Designing a Minibinder for a DUF4352 Domain

One phenylalanine stands out on the target, a DUF4352 domain-containing protein from Moraxellaceae: side chains from two helices of the starting 85-residue minibinder gather around it. Every structure and binding outcome here comes from a model, and none has been measured.

Target: MINRFGSSPGKLHDARLYGFLLDLDPKTFNLNVLLYIHLFSDFKSNKYCLEKGLVVFENASIDKFSITNDLGSGQFYIIDYVVENLGNEKFKFTFAFNDSSIDLVITAENIKLITSGLVEEKEEQFLPTDWLNLLN

Starting binder: SKIFFEFRDYGLRLEIADNDEDSSHPRLRFFFFFSDDDDDDEDEEFDLRDLFDLFKKALKLFFELRGMTMSDEKAEKIASRFFPV

The predicted pose of the binder on its target:
């Protein structure tokens, strides 16, 4: 069972969270939670090296989610996450963000990272959000 | 067929995907994305109860569009499985 991206939680360090998808199978009532992120790998030649990604939580629930100050800022960067084994093939993922106004805790059976495979060099820590609005 | 419902400030999107040729079944897809809006007058708080309420509405709409009435009690029971409020 994979409980992180085949690497330490540091893989998501400074990743930006853009939003999430709740994907429900209405026949089984199994929920997958997909986080839309960009990965940050380097800063060189005055540009950020960014890569689109999806963090997939399989058979999941959202135990905690809150934004207390500024929902419209959208600049939530992941510092780290901690994994707690709950037994019965369930794991609890507690995220730490750069901003204390956002909390996110997810329980799931598995976590996966799917990346675009394309590192983009940008002058800002921002990727266009058209991929968030055009799923498929 | 796909049906979309969007709140401007939250980017909420409901999608029903239909695939009548293989093992895929209609799925409820609920998107929540953060707006990059510079309007500071809308200092909005959002928590798990708000997400629960929106998802419950999405559930009821999903089944209603498929010709089924889902009671508020049943929608609440299902949603509480995923959002323990």
């Amino acid at each position: 069972m994979i409980n992180r991206f085949g690497s330490s939680p540091g893989k998501l360090h400074d990743a930006r969270l853009y939003g999430f998808l709740l994907d429900l199978d209405p026949k089984t009532f199994n929920l997958n939670v997909l986080l839309y992120i960009h990965l940050f790998s380097d800063f060189k030649s005055n540009k950020y090296c960014l890569e689109k990604g999806l963090v997939v939580f399989e058979n999941a629930s959202i135990d905690k989610f809150s934004i207390t100050n500024d929902l419209g800022s959208g600049q939530f960067y992941i510092i780290d996450y901690v994994v707690e084994n709950l037994g019965n093939e369930k794991f609890k993922f507690t995220f730490a963000f750069n901003d204390s106004s956002i909390d996110l805790v997810i329980t799931a059976e598995n976590i996966k990272l799917i990346t675009s495979g394309l590192v983009e060099e940008k002058e800002e820590q921002f990727l266009p959000t058209d991929w968030l609005n055009l799923l498929n | 067929s796909k049906i979309f419902f969007e709140f401007r400030d939250y980017g909420l999107r409901l999608e029903i995907a239909d695939n009548d040729e293989d093992s895929s079944h209609p799925r409820l897809r609920f998107f929540f994305f953060f707006s990059d809006d510079d309007d500071d007058d809308e200092d909005e708080e959002f928590d798990l109860r708000d997400l629960f309420d929106l998802f419950k509405k999405a559930l009821k709409l999903f089944f209603e569009l498929r010709g089924m009435t889902m009671s508020d009690e049943k929608a609440e029971k299902i949603a509480s499985r995923f959002f323990p409020v």

That residue is target Phe29. Nearby, the binder's third strand pairs through backbone hydrogen bonds with target Tyr18 to Leu24, while binder Phe46, Leu48 and Phe82 bond to the backbone of a second strand, target Ile62 to Ile67. Each design makes swaps in the working design, the best binder so far, and is compared with it.

Design 1. Carrying His25 to Asn and Phe82 to Leu, the binder is predicted to bind much like the starting one, which remains the working design. Loop residue Asn25 only grazes target Lys27, where histidine packed. On the second helix, Leu82 loses target Leu24 and Phe29 but keeps Leu31 and the backbone bond to Ile62, suggesting that the ring is dispensable.

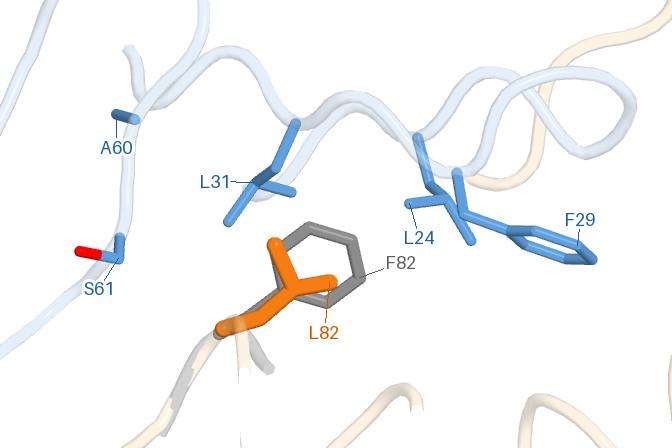
Phe82 to Leu near target Leu24, Phe29 and Leu31, with the old side chain gray, the new one orange and target residues blue. Dashes in these pictures mark polar contacts in a single prediction; the text counts only contacts that most of the models share.

Design 2. With Glu44 to Val, Leu51 to Phe and Phe83 to Tyr, predicted affinity sinks below that of the working design. Val44 gains a backbone bond to target Asn69, but Phe51, on the first helix, loses target Phe20 and Leu22. Tyr83 leaves target Leu22 and Ile62 for Asp63 and Lys64. The lost hydrophobic packing may outweigh the gain.

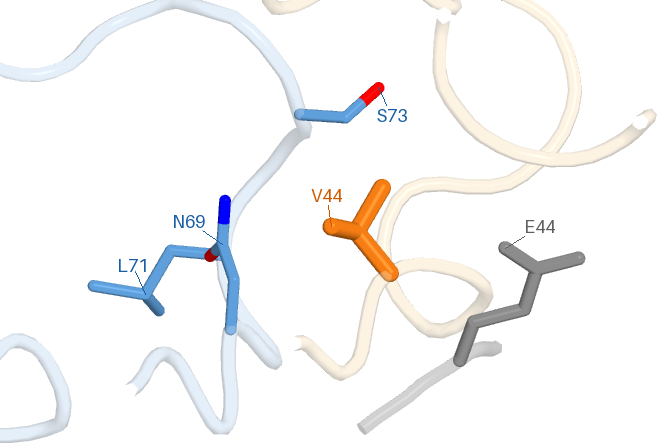
Glu44 to Val beside target Asn69, Leu71 and Ser73.

Design 3. Our model estimates that Gly11 to Arg and Asp38 to Pro together boost binding, and this becomes the working design. Neither old residue made steady contact. Arg11, on the second strand, now packs against target Leu135, while Pro38 brushes target Gly72. Added contact near the target's C-terminus could help, as could a stiffer loop.

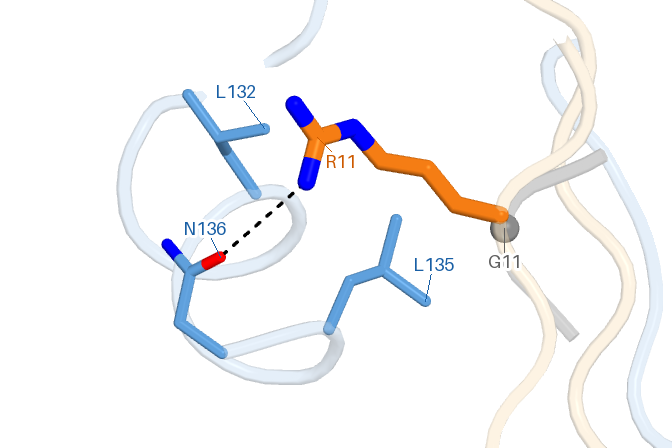
Gly11 to Arg with target Leu132, Leu135 and Asn136.

Design 4. The complex with Leu51 to Arg, Ile78 to Phe and Arg81 to Pro is predicted to be far weaker. The model cannot place this binder with confidence, so its contacts are unknown. Previously, Leu51 rested on target Phe20, and the other two on target Phe29. A charge in a hydrophobic patch and a proline in a helix are both plausible liabilities.

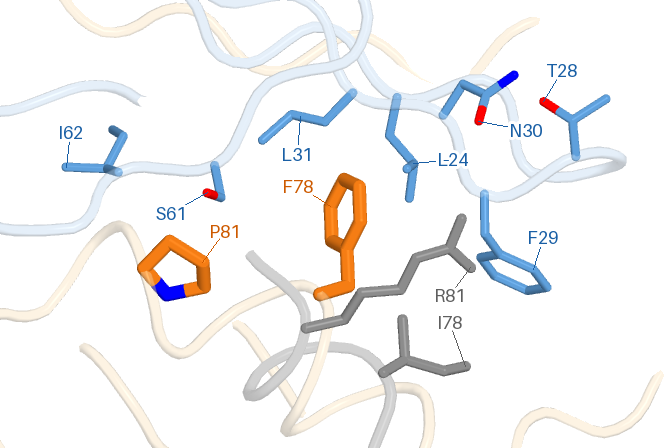
Arg81 to Pro and Ile78 to Phe, laid onto the earlier design's pose, near target Thr28, Phe29 and Asn30.

Design 5. Carrying Arg29 to Lys and Phe83 to Ser, the binder is expected to bind far worse. Lys29, on the pairing strand, keeps target Leu21 and also meets Asp23. Ser83 is too small to reproduce the ring's packing on target Leu22 and Ile62, which makes it the likelier culprit, although binder Arg11 also loses target Leu135.

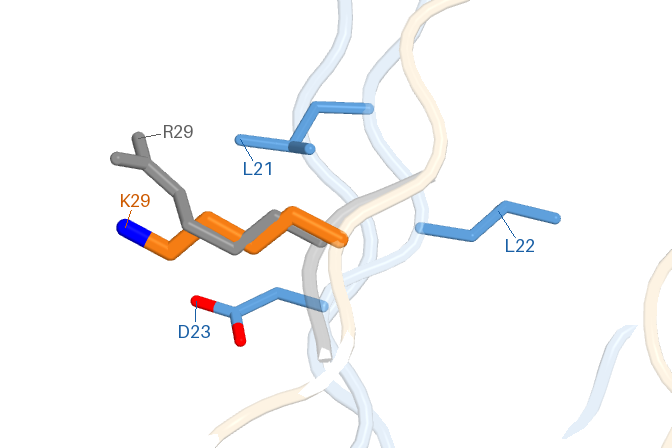
Arg29 to Lys beside target Leu21, Leu22 and Asp23.

Design 6. With Pro38 to Thr and Phe62 to Val, computed affinity falls far below that of the working design. Position 38 hardly reaches the target either way. Phe62, on the first helix, lay against target Pro26, a favorable partner for an aromatic ring, and valine makes no steady contact. Binder Arg11 and Arg13 also lose their C-terminal contacts, so the cause may be shared.

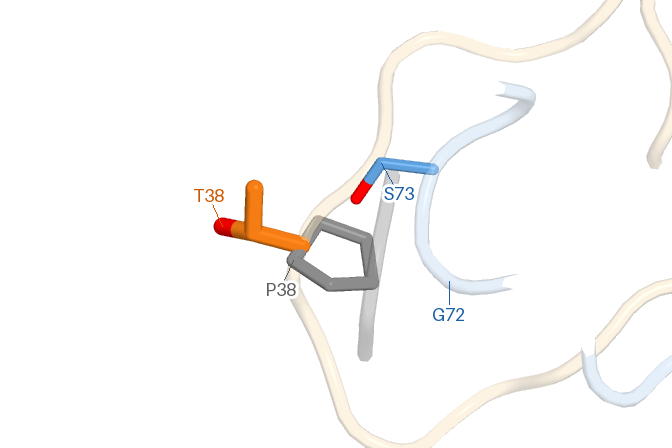
Pro38 to Thr near target Gly72 and Ser73.

Design 7. Our model estimates that Phe4 to Tyr and Phe32 to Ser greatly diminish binding. Tyr4, on the first strand, adds hydrogen bonds to the backbone of target Leu135 and Asn136. Ser32 keeps its strand pairing and packing with target Phe20 but loses Phe65. A polar hydroxyl may sit poorly beside these rings.

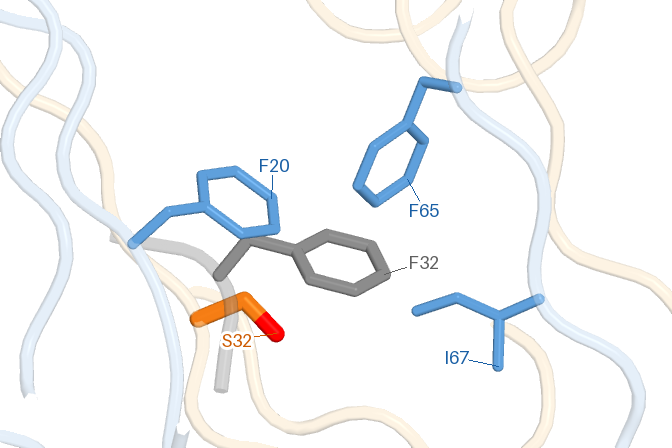
Phe32 to Ser with target Phe20, Phe65 and Ile67.

Design 8. The complex with Leu28 to Asn and Glu44 to Gln is modelled as far less tight. The swapped positions contact the same residues as before: Asn28 still pairs with target Leu24, and Gln44 skims target Ile67 to Asn69. Binder Phe63 loses target Phe29, but the contacts do little to explain so large a drop.

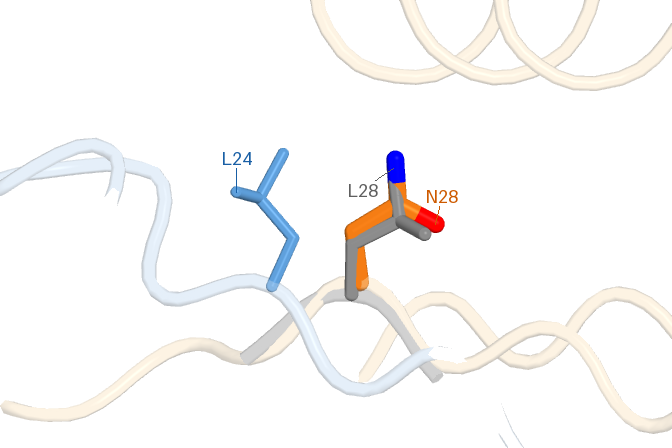
Leu28 to Asn beside target Leu24.

Design 9. Carrying Leu48 to Phe and Phe62 to Val, the binder is predicted to bind far worse. At the start of the first helix, Phe48 still touches target Ile62 but loses leucine's backbone bond to Phe65, perhaps because its bulk displaces the chain. Val62 again gives up target Pro26.

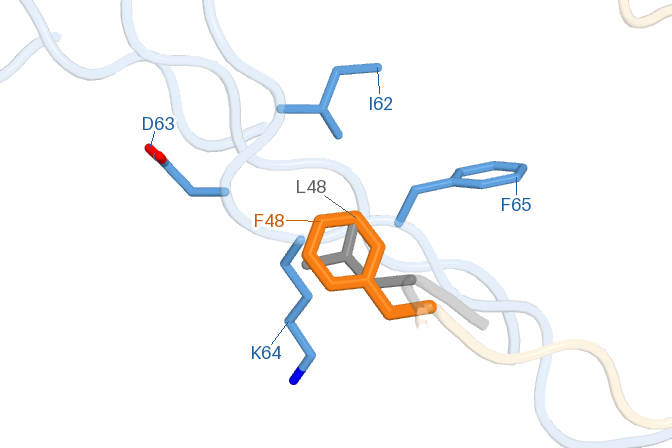
Leu48 to Phe along target Ile62 to Phe65.

Design 10. With Glu44 to Leu, Phe55 to Trp and Leu59 to Asn, predicted affinity sinks a long way. Leu44 gains a backbone bond to target Asn69, and Trp55 adds target Leu31 to Leu22 and Leu24. Position 59 stays at the fringe of target Leu24. These gains leave the loss unexplained, though asparagine could destabilize the first helix.

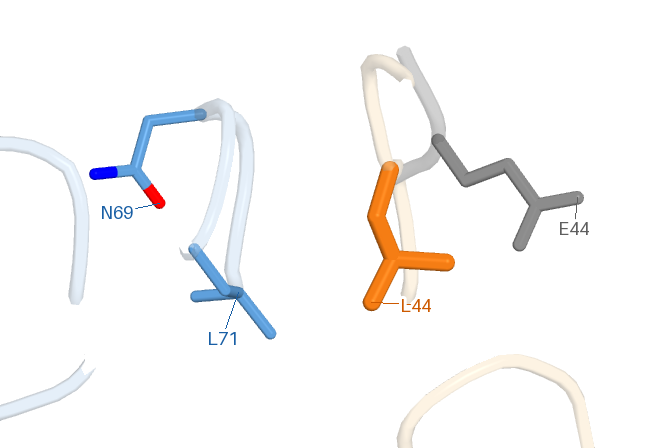
Glu44 to Leu near target Asn69 and Leu71.

Design 11. Our model estimates that Phe34 to Leu and Asp36 to Asn diminish binding. Just beyond the pairing strand, Phe34 fills a pocket that includes target Leu17, Tyr18, Ile67 and Phe76. Leucine keeps these but loses target Gly19 and Phe65, so it probably fills the space less well. Loop position 36 is peripheral before and after.

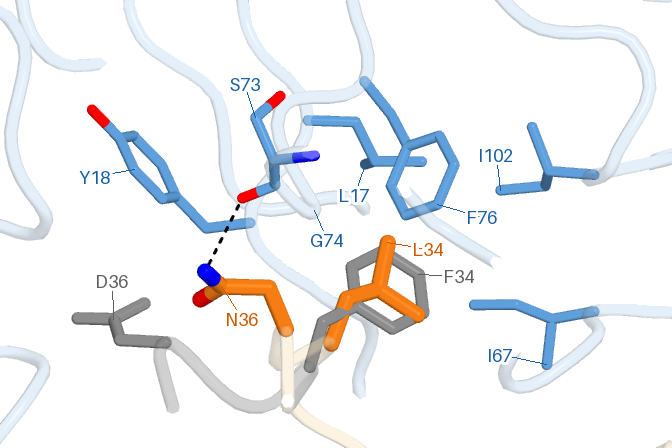
Phe34 to Leu and Asp36 to Asn with target Leu17, Tyr18, Ile67, Gly74 and Phe76.

Design 12. The complex with Glu45 to Trp, Asp47 to Trp and Ile78 to Phe is predicted to be far weaker. Trp45 retains target Thr68, and Trp47 now packs on target Ser66 and Thr68, small polar residues that may offer large rings little burial. Phe78 still meets target Phe29 but may crowd out binder Phe63, which loses that contact.

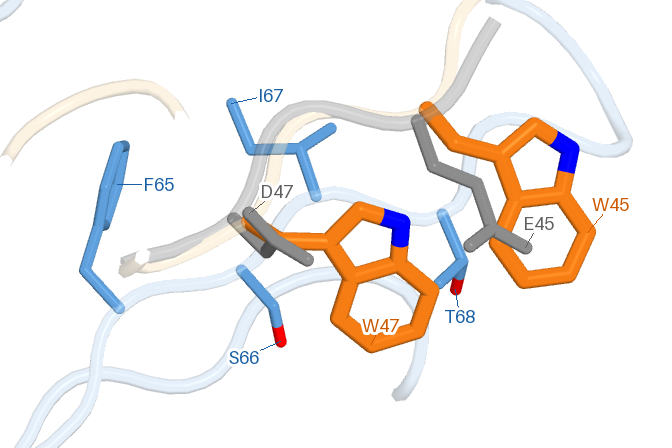
Glu45 to Trp and Asp47 to Trp along target Phe65 to Thr68.

Design 13. Carrying Phe31 to His and Phe32 to Val, the binder is predicted to bind better, and it becomes the working design. His31 keeps target Leu21, adds Leu134 and hydrogen-bonds to Tyr36, which a phenylalanine ring cannot do. Val32 keeps target Phe20 and loses Phe65, just as serine did, so that loss alone is unlikely to explain design 7. Valine is nonpolar and favors strands, which may be the difference.

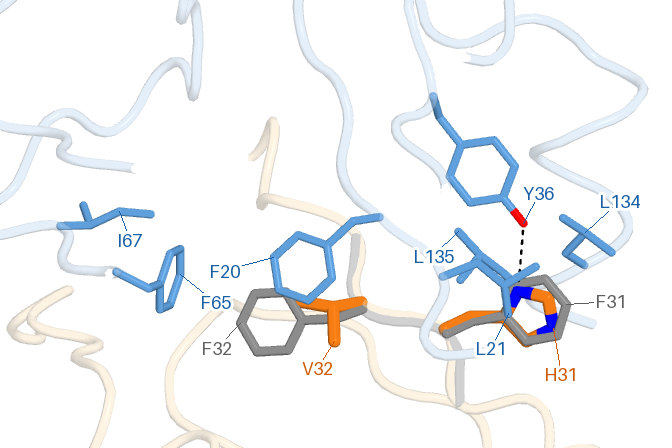
Phe31 to His and Phe32 to Val with target Phe20, Leu21, Tyr36 and Phe65.

Design 14. With Phe34 to Val and Phe82 to Ser, computed affinity drops below that of the working design. Val34 loses target Leu17, Gly19 and Phe20, while Ser82 loses target Leu24 and Leu31. Both keep their backbone bonds, which points to missing side-chain packing as the cost.

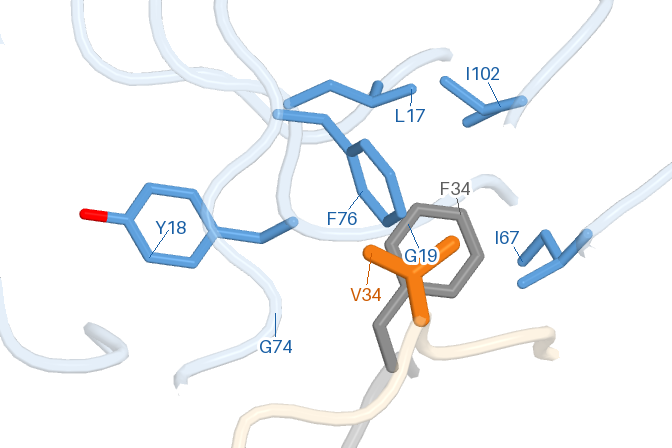
Phe34 to Val with target Leu17, Tyr18, Ile67 and Phe76.

Design 15. Our model estimates that Arg11 to Lys, Leu28 to Ile and Leu59 to Ser sharply diminish binding. Lys11 retains target Leu135 and Ile28 retains target Leu24, while Ser59 loses only a glancing contact with Leu24. Binder Asp22 and His25 release target Lys27, and binder Phe63 releases target Phe29. The effect may be indirect, through the binder's own packing.

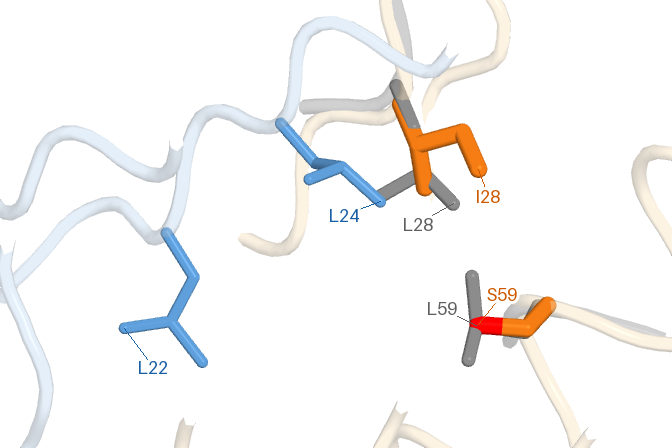
Leu28 to Ile and Leu59 to Ser near target Leu22 and Leu24.

Design 16. The complex with Asp36 to Glu, Glu44 to Pro and Phe82 to His is predicted to be tighter, and all three swaps enter the working design. Glu36 trades a salt bridge with target Arg16 for packing on Phe126, and Pro44 shifts from target Asp70 to Asn69. His82 gives up target Leu24, keeps Leu31, adds Asn30 and hydrogen-bonds to the backbone of Phe29 and Ala60. A polar ring seems suited to this spot, though no swap is tested alone.

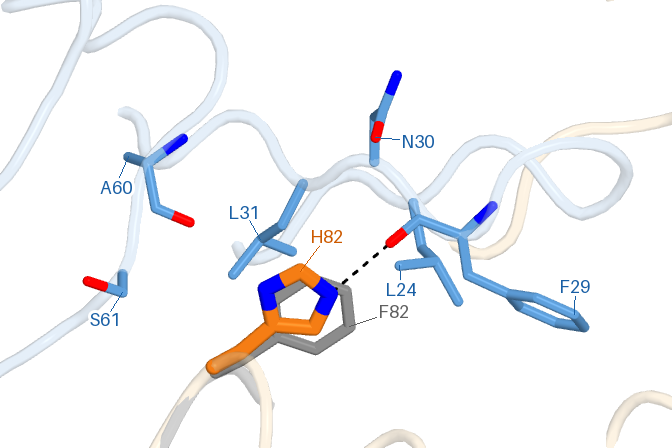
Phe82 to His with target Phe29, Asn30, Leu31 and Ala60.

Design 17. Carrying Arg29 to Lys and Phe30 to Leu, the binder is expected to bind worse. Lys29 still packs on target Leu21 and Asp23 but lacks arginine's salt bridge to Asp23. Its strand neighbor Leu30 keeps both pairing and packing with target Leu22. The missing polar contact may matter, as may the smaller hydrophobic side chain.

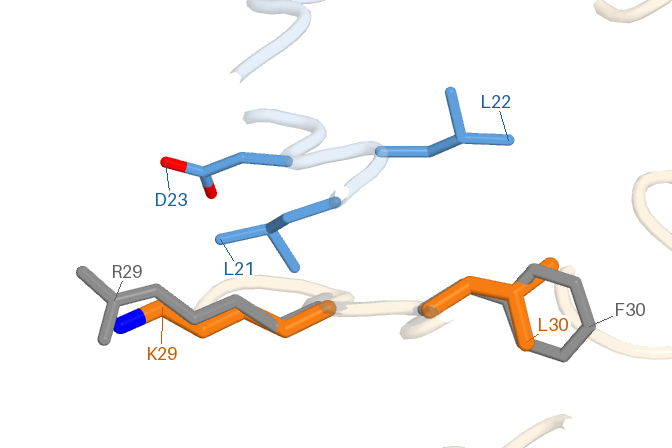
Arg29 to Lys and Phe30 to Leu along target Leu21 to Asp23.

Design 18. With Phe46 to Thr and Leu59 to Tyr, predicted affinity falls steeply. Loop residue Thr46 keeps target Phe65 and the backbone bond to Ile67, while Tyr59 now packs on target Leu24 and Phe29. Binder Phe55 loses target Leu22, and binder Tyr10 loses target Ile67. Both swaps may disturb neighboring packing, despite their own added contacts.

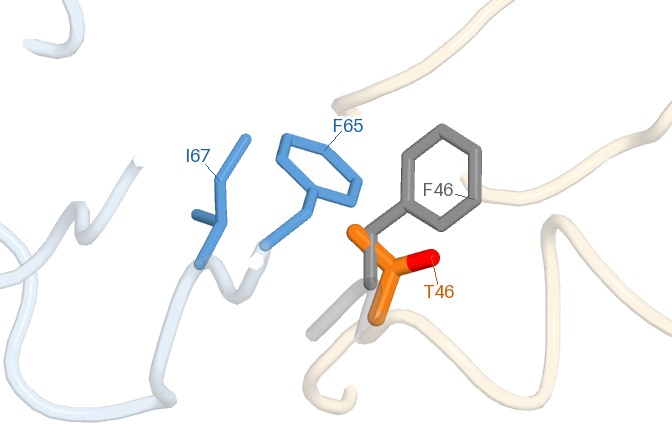
Phe46 to Thr beside target Phe65 and Ile67.

Design 19. Our model estimates that Arg13 to Ala and Arg29 to His leave binding about the same, so the working design stands. Arg13, on the second strand, had no steady contact to lose. His29 keeps the packing on target Leu21 and Asp23 and replaces the salt bridge with a hydrogen bond to Asp23, which may be enough.

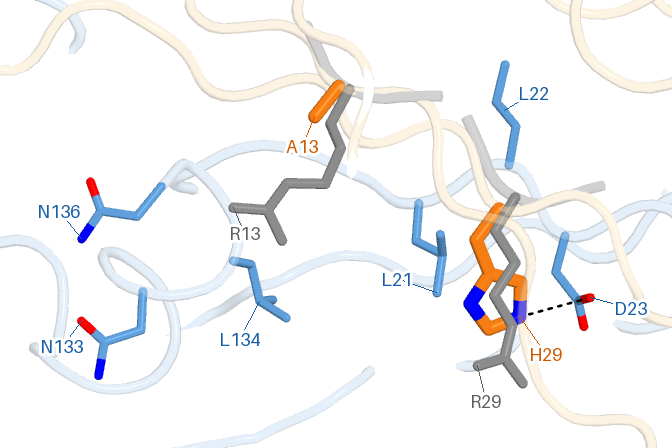
Arg29 to His and Arg13 to Ala with target Leu21, Asp23 and Leu134.

The best binder overall is design 16, which combines its swaps with those of designs 3 and 13. It is predicted to bind far better than the starting binder, with a confidently modelled interface.

Final binder: SKIFFEFRDYRLRLEIADNDEDSSHPRLRFHVFFSEDPDDDEDPEFDLRDLFDLFKKALKLFFELRGMTMSDEKAEKIASRHFPV

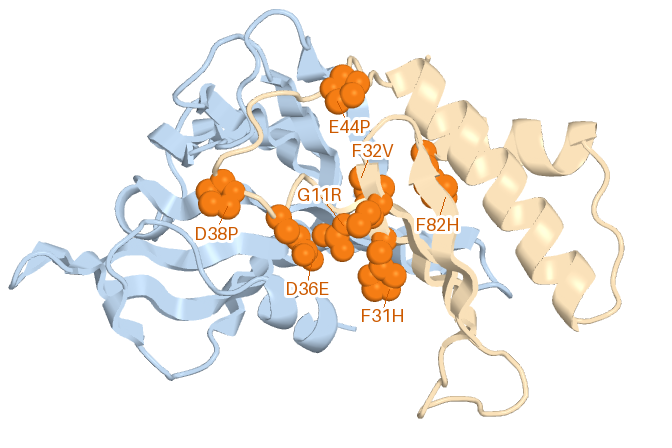
The whole final complex, with the target pale blue, the binder pale orange and side chains that differ from the start as orange spheres.

What does this target want? Because swaps come in groups, single-position preferences are inferences. The predictions favor backbone pairing along both target strands, supported by well-fitted hydrophobic side chains: binder Phe34 in the pocket by target Leu17 and Phe76, and binder Leu48, Leu51, Phe55 and Phe83 over target Phe20, Leu22, Leu24 and Ile62. They also favor binder Phe62 against target Pro26, binder Ile78 against target Phe29, and a nonpolar residue such as valine at binder position 32.

Polar groups are favored where they have partners: binder His31 with target Tyr36, binder His82 with the target backbone, and arginine or histidine at binder position 29 with target Asp23. The predictions argue against shrinking binder Phe34, Phe62 or Phe83, enlarging binder positions 48, 51 or 78, and placing tryptophans over target Ser66 and Thr68. Binder Leu28 and Leu59 also look worth keeping: they make modest contact, yet every design that replaces either is predicted to bind far worse.